User: A loop glutamate sits beside a phenylalanine patch on my target, a DUF3168 domain-containing protein. I have a 65-residue minibinder for that site.

Target: MTPHEQIRLVLGELAGGRVFPGIADAGTPTPYVTFQVIGGPPINFITGEVPAKRFMRVQINVWSDTSIEAFEVVEQVENAFHAEKVLQMEVLTNPSDTYDELTEHRGAMQEFQLFL

Starting binder: MTPAERARRRARLVRIFRRLERQTNAIHDYYVDRGQLMPPEVKRRLTDLIDRMARVDAAYQELAQ

Computed backbone of the complex, before any changes:
């Protein structure tokens, strides 16, 4: 299972299922979650199979019409990651405010270390 | 290096990689099965094993056609 697939499975019911790698489509209803997996080159392909797991940095952004809702949803993300012991989650940053000028959505951003 | 020598070296690297992979999986499974987070010293050991796997993979890729 790829890191992106695993993150989507763990978060899949949050924000009404609106959880997207990278970028959400224009017009996506709030709240929604976007995520980026930040890691080095894969360790794998001796057999051409799925990459070996490693600790990776994951950036989560929650977007909403209000910062209050964005922060509430990012707390749910943290709880979901913590509940999945397979991920061996460690919080790397506190949640912080962000803003998307294009959509005018308020954001909450947080970063985690996950074993993916 | 002959093709036969290359094949033997590649096979050895696969065996080493698989052994390291089994060790990393065993550590991870131990903590997951118990609903526990790895303590810091275990994370360091796991990271060392993963670094070894990366070096074995790099050596394999240098020999691959």
């Amino acid at each position: 299972m790829t890191p992106h697939e695993q993150i989507r499975l763990v978060l899949g019911e949050l924000a009404g299922g609106r959880v997207f790698p990278g970028i959400a489509d224009a017009g996506t209803p709030t709240p929604y979650v976007t995520f980026q997996v930040i890691g080095g080159p894969p360790i794998n392909f001796i057999t051409g199979e799925v990459p070996a797991k490693r600790f990776m940095r994951v950036q989560i952004n929650v977007w909403s019409d209000t910062s209050i809702e964005a922060f509430e949803v990012v707390e749910q993300v943290e709880n979901a990651f913590h509940a999945e012991k397979v991920l061996q989650m460690e919080v790397l940053t506190n949640p912080s405010d962000t803003y998307d000028e294009l959509t005018e959505h308020r954001g909450a951003m947080q970063e985690f270390q996950l074993f993916l | 290096m002959t093709p036969a020598e290359r094949a033997r070296r590649r096979a050895r690297l696969v065996r080493i990689f698989r052994r390291l992979e089994r060790q990393t999986n065993a550590i991870h499974d131990y903590y997951v099965d118990r609903g526990q987070l790895m303590p810091p010293e275990v994370k360091r050991r796991l990271t060392d094993l993963i670094d070894r796997m990366a070096r074995v993979d790099a050596a394999y890729q240098e020999l691959a056609q």

How do they fit together?

Model: The binder uses two helices and their connecting loop. Its K43 pairs with that glutamate, target E90, its L46 rests on target F55 and F115, and its loop backbone hydrogen-bonds to target Q88. Every structure and outcome here is computed, with no experiment to confirm it.

User: Does mutating the binder from H to K at position 28 and Q to T at position 36 hurt binding?

Model: Yes, predicted binding falls sharply. Binder H28, in the first helix, touches target V86 and F115 and hydrogen-bonds to the V86 backbone, while binder Q36 bonds through its backbone to target Q88. The mutant has no reliable pose. Lysine may be a poor substitute for the compact ring, but either mutation could be responsible.

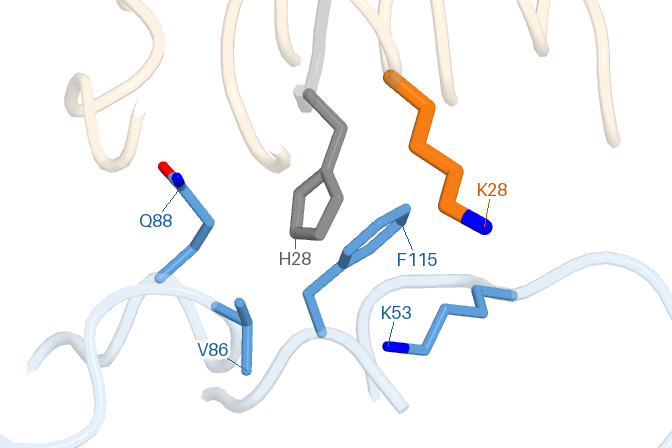
H to K at position 28, with the old side chain gray, the new one orange, and target K53, V86, Q88 and F115 blue. Dashes in these pictures mark polar contacts in a single prediction; the description keeps to bonds found in a majority of the models.

User: Real talk, is I to T at position 50 bad news for binding?

Model: No, good news: predicted binding rises, and this design becomes the running best. In the second helix, isoleucine touches target R54 and F115, whereas threonine keeps only R54. Binder R18 also loses its salt bridge to target E49. A small polar residue may suit the neighboring arginine, but the contacts don't explain the gain.

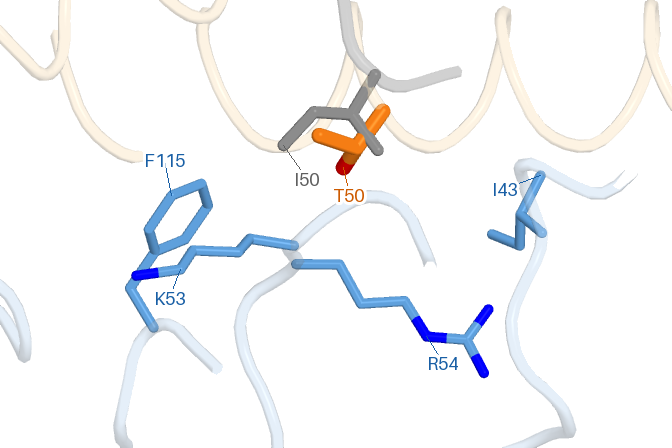
I to T at position 50, near target R54 and F115.

User: Imagine the running best with L to F at position 46 and T to I at position 47. How would its affinity compare?

Model: Its predicted affinity is much lower. Binder F46 meets target F55 and F115 as leucine does, and binder I47 presses on F55, which threonine only grazes. However, binder H28 loses its hold on target V86, and binder M38 its packing against target Q88. The extra bulk may shift the binder off those neighbors.

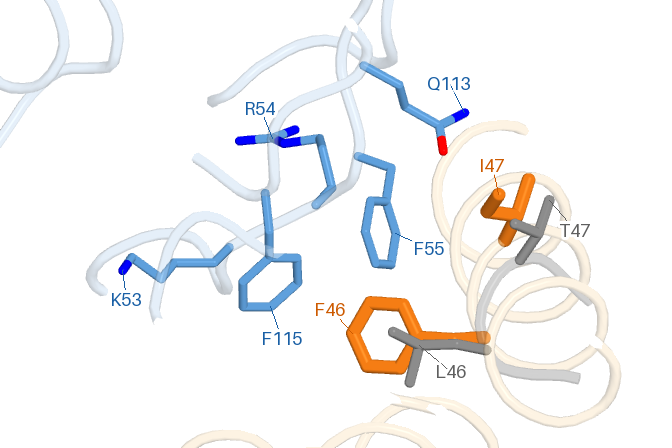
L to F at position 46 and T to I at position 47, near target F55 and F115.

User: How would F to Y at position 17 and K to Q at position 43 change engagement with the target?

Model: They weaken predicted engagement. Binder F17, in the first helix, lies against target I46 and T47, and tyrosine retains only I46. In the second helix, glutamine still touches target F55 but trades the E90 salt bridge for hydrogen bonds to target E90 and Q113. Lost charge pairing, lost packing or both could account for it.

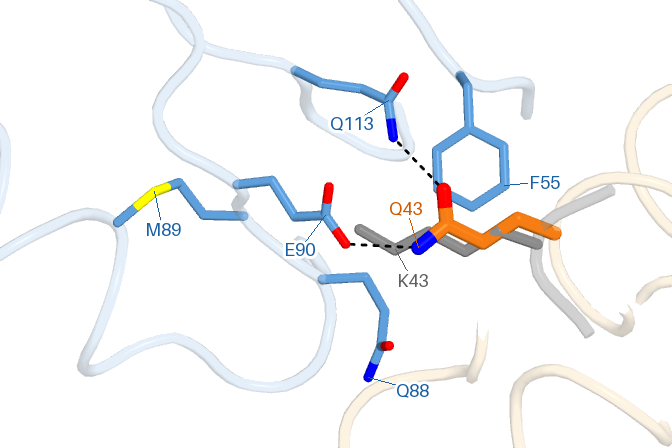
K to Q at position 43, near target F55, E90 and Q113.

User: Do A to W at position 54 and D to H at position 57 hurt binding?

Model: Yes, they are predicted to hurt it badly. Both original residues sit on the second helix against target I43. Their larger ring replacements may crowd that loop, though there is no dependable pose to check.

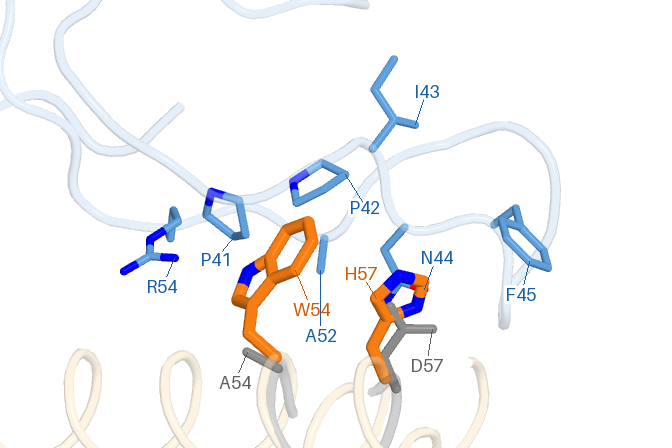
A to W at position 54 and D to H at position 57, near target P41, I43 and N44.

User: Are K to R at position 43 and A to L at position 54 bad news?

Model: No, predicted binding rises, and both join T50 in the running best. Arginine keeps lysine's contact with target F55 and salt bridge to E90, adding packing against E90 and hydrogen bonds to target Q113 and the Q88 backbone. Its broad guanidinium group can serve several partners at once. Binder L54 meets target R54, where alanine meets target I43. Either mutation may contribute.

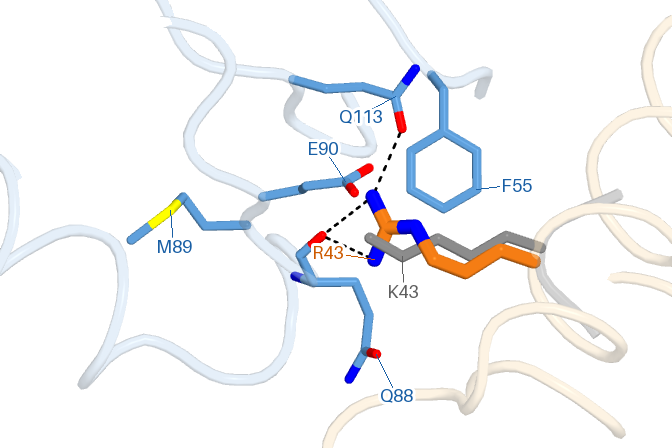
K to R at position 43, near target F55, Q88, E90 and Q113.

User: Picture the running best with R to M at position 43 and D to P at position 57. How does affinity compare?

Model: Expected affinity is far lower, and no convincing pose emerges. Methionine cannot reproduce arginine's salt bridge or hydrogen bonds. Binder D57 lies against target N44 and I46, and proline there may also distort the helix.

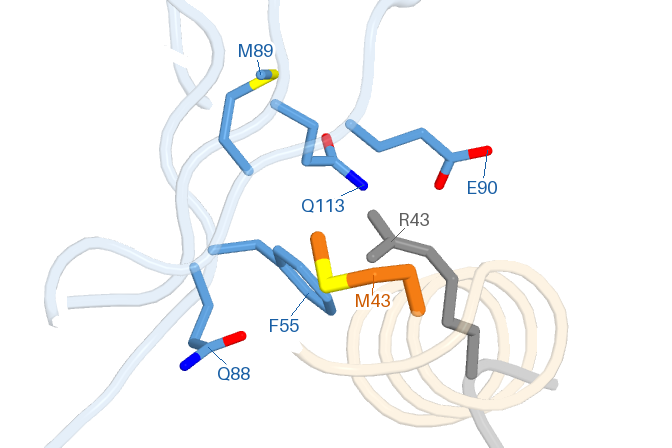
R to M at position 43, near target F55 and E90.

User: What do R to Q at position 43 and D to N at position 57 do to engagement?

Model: They greatly weaken modelled engagement, leaving the binder's placement uncertain. Both swap a charge for a neutral amide. Hydrogen-bonding ability alone may not suffice, whether opposite target E90 or beside target N44 and I46.

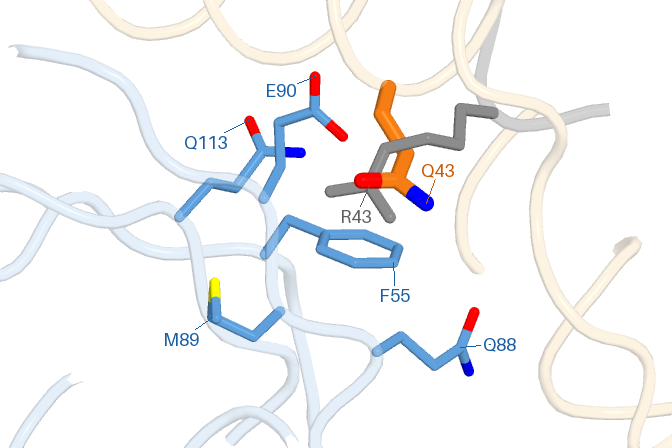
R to Q at position 43, near target Q88, E90 and Q113.

User: Do R to S at position 43 and R to D at position 45 hurt binding?

Model: Yes, predicted binding drops steeply, with no trustworthy pose. Serine is probably too short to span target Q88, E90 and Q113. Binder R45 has no consistent target contact, although reversing its charge could affect the second helix.

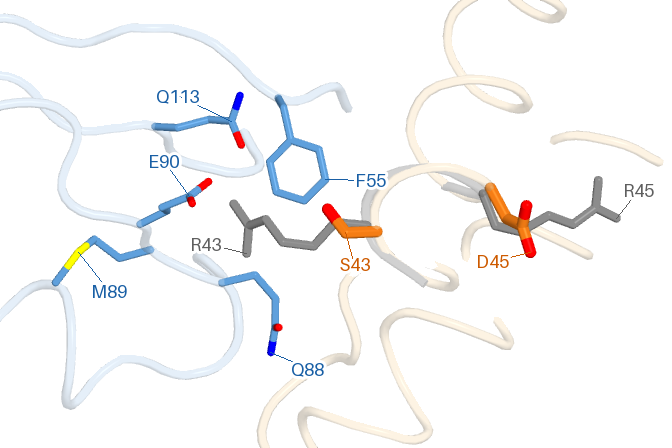
R to S at position 43 and R to D at position 45, overlaid on the earlier pose near target Q88, E90 and Q113.

User: Real talk, are M to T at position 38 and R to N at position 43 bad news?

Model: Yes, computed binding suffers heavily, and the pose is unresolved. Binder M38, in the loop, nestles against target Q88 and bonds to it through its own backbone. Binder R43 also reaches Q88, so these shorter replacements may loosen that region together.

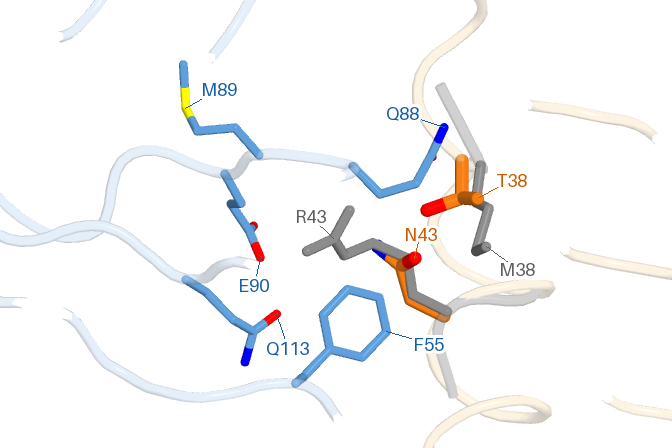
R to N at position 43 and M to T at position 38, overlaid on the earlier pose near target Q88 and E90.

User: Imagine changing only R to L at position 18 and R to D at position 43. How would affinity compare?

Model: It is predicted to be far below the running best, without a credible pose. Binder R18 normally touches target T47 from the first helix. Aspartate at binder position 43 would bring negative charge toward target E90, plausibly turning attraction into repulsion.

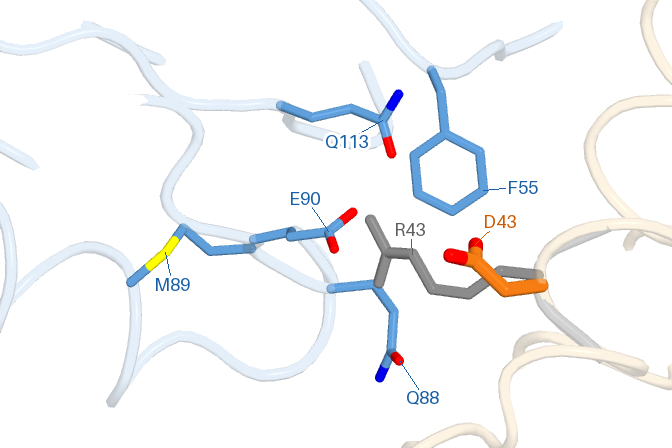
R to D at position 43, overlaid on the earlier pose near target F55 and E90.

User: How would V to I at position 32 and R to M at position 43 change engagement?

Model: They sharply weaken predicted engagement, and no pose is dependable. Binder V32, in the first helix, touches target V86, and isoleucine adds only one carbon. Methionine now fares poorly with a mild partner mutation too, which points toward the loss of arginine's polar contacts without isolating it.

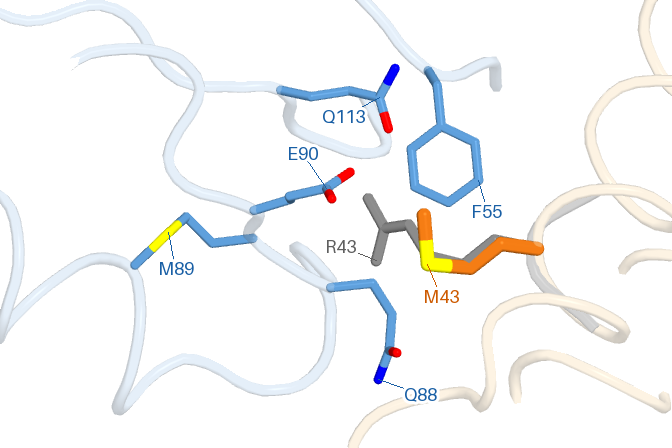
R to M at position 43, overlaid on the earlier pose near target E90 and Q113.

User: Do L to N at position 46 and Q to E at position 61 hurt binding?

Model: Yes, severely in the prediction, which gives no firm placement. Polar asparagine probably covers target F55 and F115 less well than leucine. Binder Q61, late in the second helix, only brushes target N44, F45 and I46, where a charge may also be unwelcome.

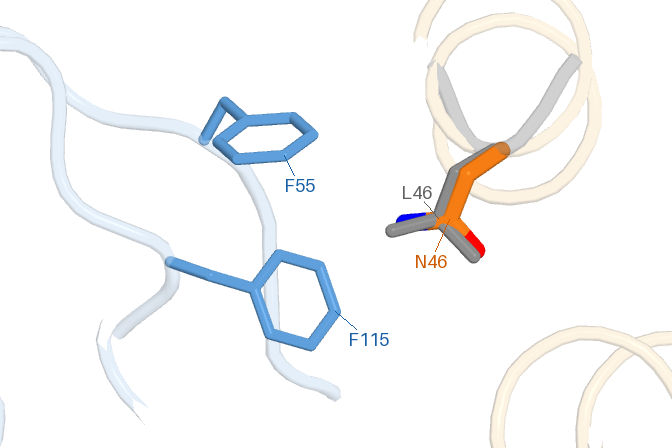
L to N at position 46, overlaid on the earlier pose near target F55 and F115.

User: Are L to M at position 37 and Q to L at position 61 bad news for binding?

Model: No, predicted binding improves, and both enter the running best. In the binder loop, leucine touches only target Q88, while flexible methionine also reaches K85 and M89. Binder L61 settles against target F45, as does binder Y60. Binder D57 gains a hydrogen bond to the F45 backbone, and binder F17 picks up target T47. Better packing in either region could explain the gain.

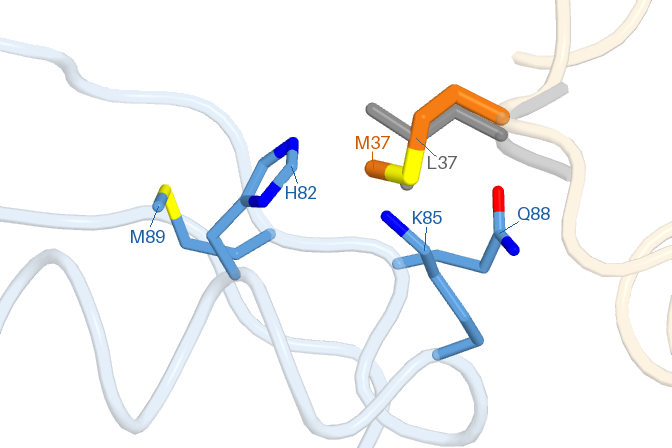
L to M at position 37, near target K85, Q88 and M89.

User: Suppose the running best takes R to Y at position 43 and Y to H at position 60. How does affinity compare?

Model: Modelled affinity is much lower, with no reliable arrangement. Tyrosine cannot form arginine's salt bridge to target E90, and histidine offers less hydrophobic surface than binder Y60 for target F45 and I46. Both may matter.

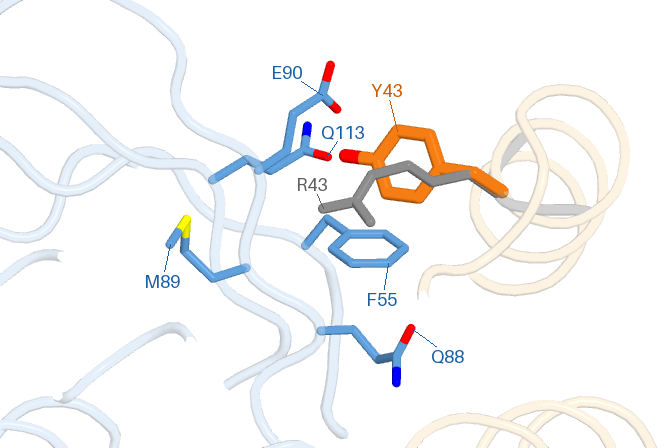
R to Y at position 43, overlaid on the earlier pose near target F55 and E90.

User: How would R to E at position 43 and D to E at position 57 affect engagement?

Model: They weaken it greatly in the prediction, and the pose is uncertain. Binder E43 may repel target E90. Binder D57 hydrogen-bonds to the backbone of target N44, F45 and I46, a fit that a longer side chain might spoil.

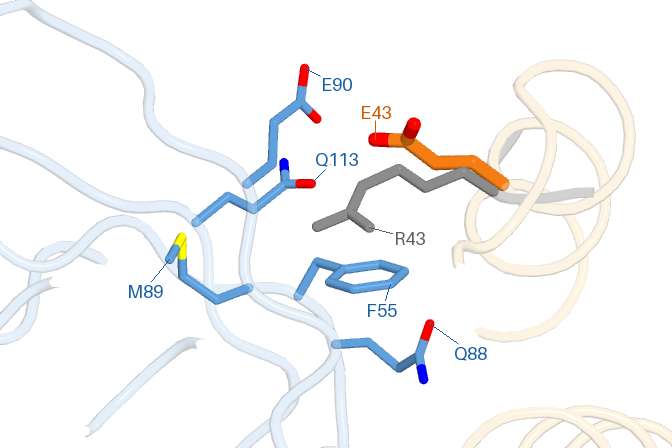
R to E at position 43, overlaid on the earlier pose near target Q88 and E90.

User: Do M to D at position 37 and D to S at position 57 hurt binding?

Model: No, predicted binding is essentially unchanged, so the running best stays. Binder D37 exchanges methionine's packing for a salt bridge to target K85 and a hydrogen bond to target H82. Serine loses the bonds to the target backbone and the contact with target I43, but still touches F45. Binder V14 and F17 also meet F45, with F17 leaving target I46 and T47. Gains and losses may cancel.

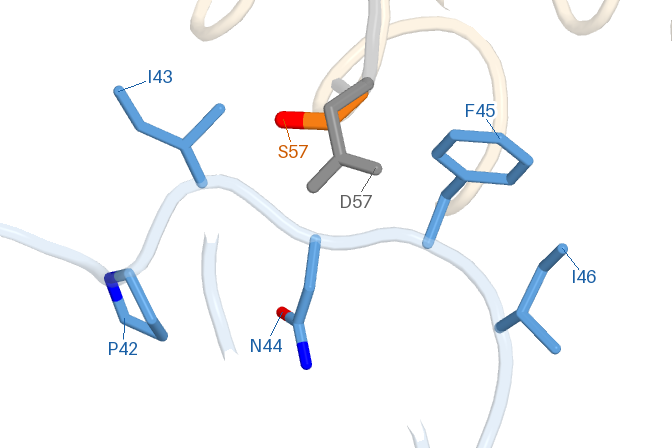
D to S at position 57, near target I43, N44, F45 and I46.

User: Real talk, are F to L at position 17 and R to K at position 43 bad news?

Model: Yes, predicted binding suffers greatly. Lysine keeps target F55 and the E90 salt bridge but lacks the hydrogen bonds to target Q88 and Q113. Binder L17 touches target F45 instead of I43, I46 and T47. Binder D57 loses its bonds to target F45 and I46, although binder M53 gains target A52. Keeping the charge does not rescue this pair, but the blame could lie with either mutation.

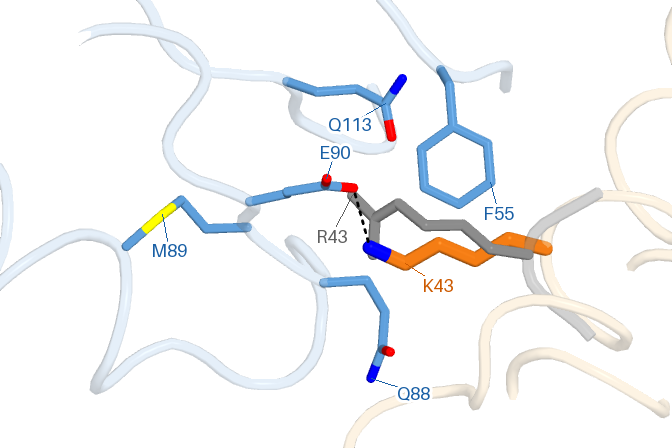
R to K at position 43, near target F55, Q88, E90 and Q113.

User: Which design is best overall, and what does this target want?

Model: The best carries L to M at position 37, K to R at position 43, I to T at position 50, A to L at position 54 and Q to L at position 61. Its predicted binding is far better than the starting binder's, and its interface is modelled with confidence.

Final binder: MTPAERARRRARLVRIFRRLERQTNAIHDYYVDRGQMMPPEVRRRLTDLTDRMLRVDAAYLELAQ

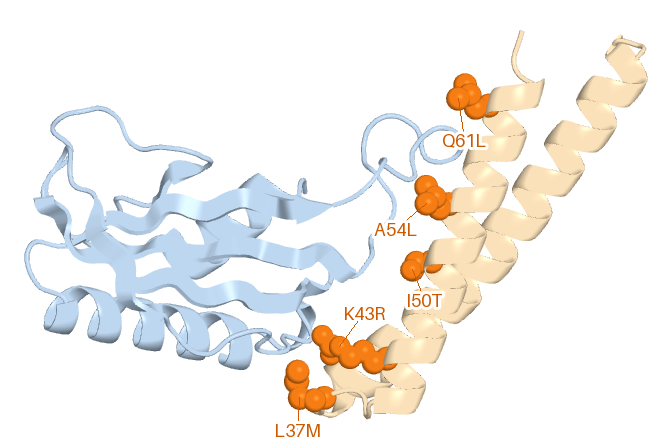
The whole final complex, with the target pale blue, the binder pale orange and side chains that differ from the start as orange spheres.

The predictions favor arginine at binder position 43, lying on target F55 and linking Q88, E90 and Q113. Every design replacing it fares far worse, though each carries another mutation. Nearby, they favor binder L46 over target F55 and F115, and T50 beside target R54, the only mutation judged alone.

Around target V86 and Q88, the favored design keeps binder H28, V32 and the backbone bonds of Q36 and M38. Along the target loop from P41 to T47, it offers hydrophobic or aromatic side chains at binder positions 17, 53, 54, 60 and 61. Binder M37 adds packing and D57 bonds to the target backbone, although aspartate at 37 with serine at 57 does comparably well.

With the caution that these mutations come in pairs, the predictions argue against neutral or acidic residues at binder position 43, added bulk at 46 and 47, a polar residue at 46, large rings at 54 and 57, and proline within the second helix.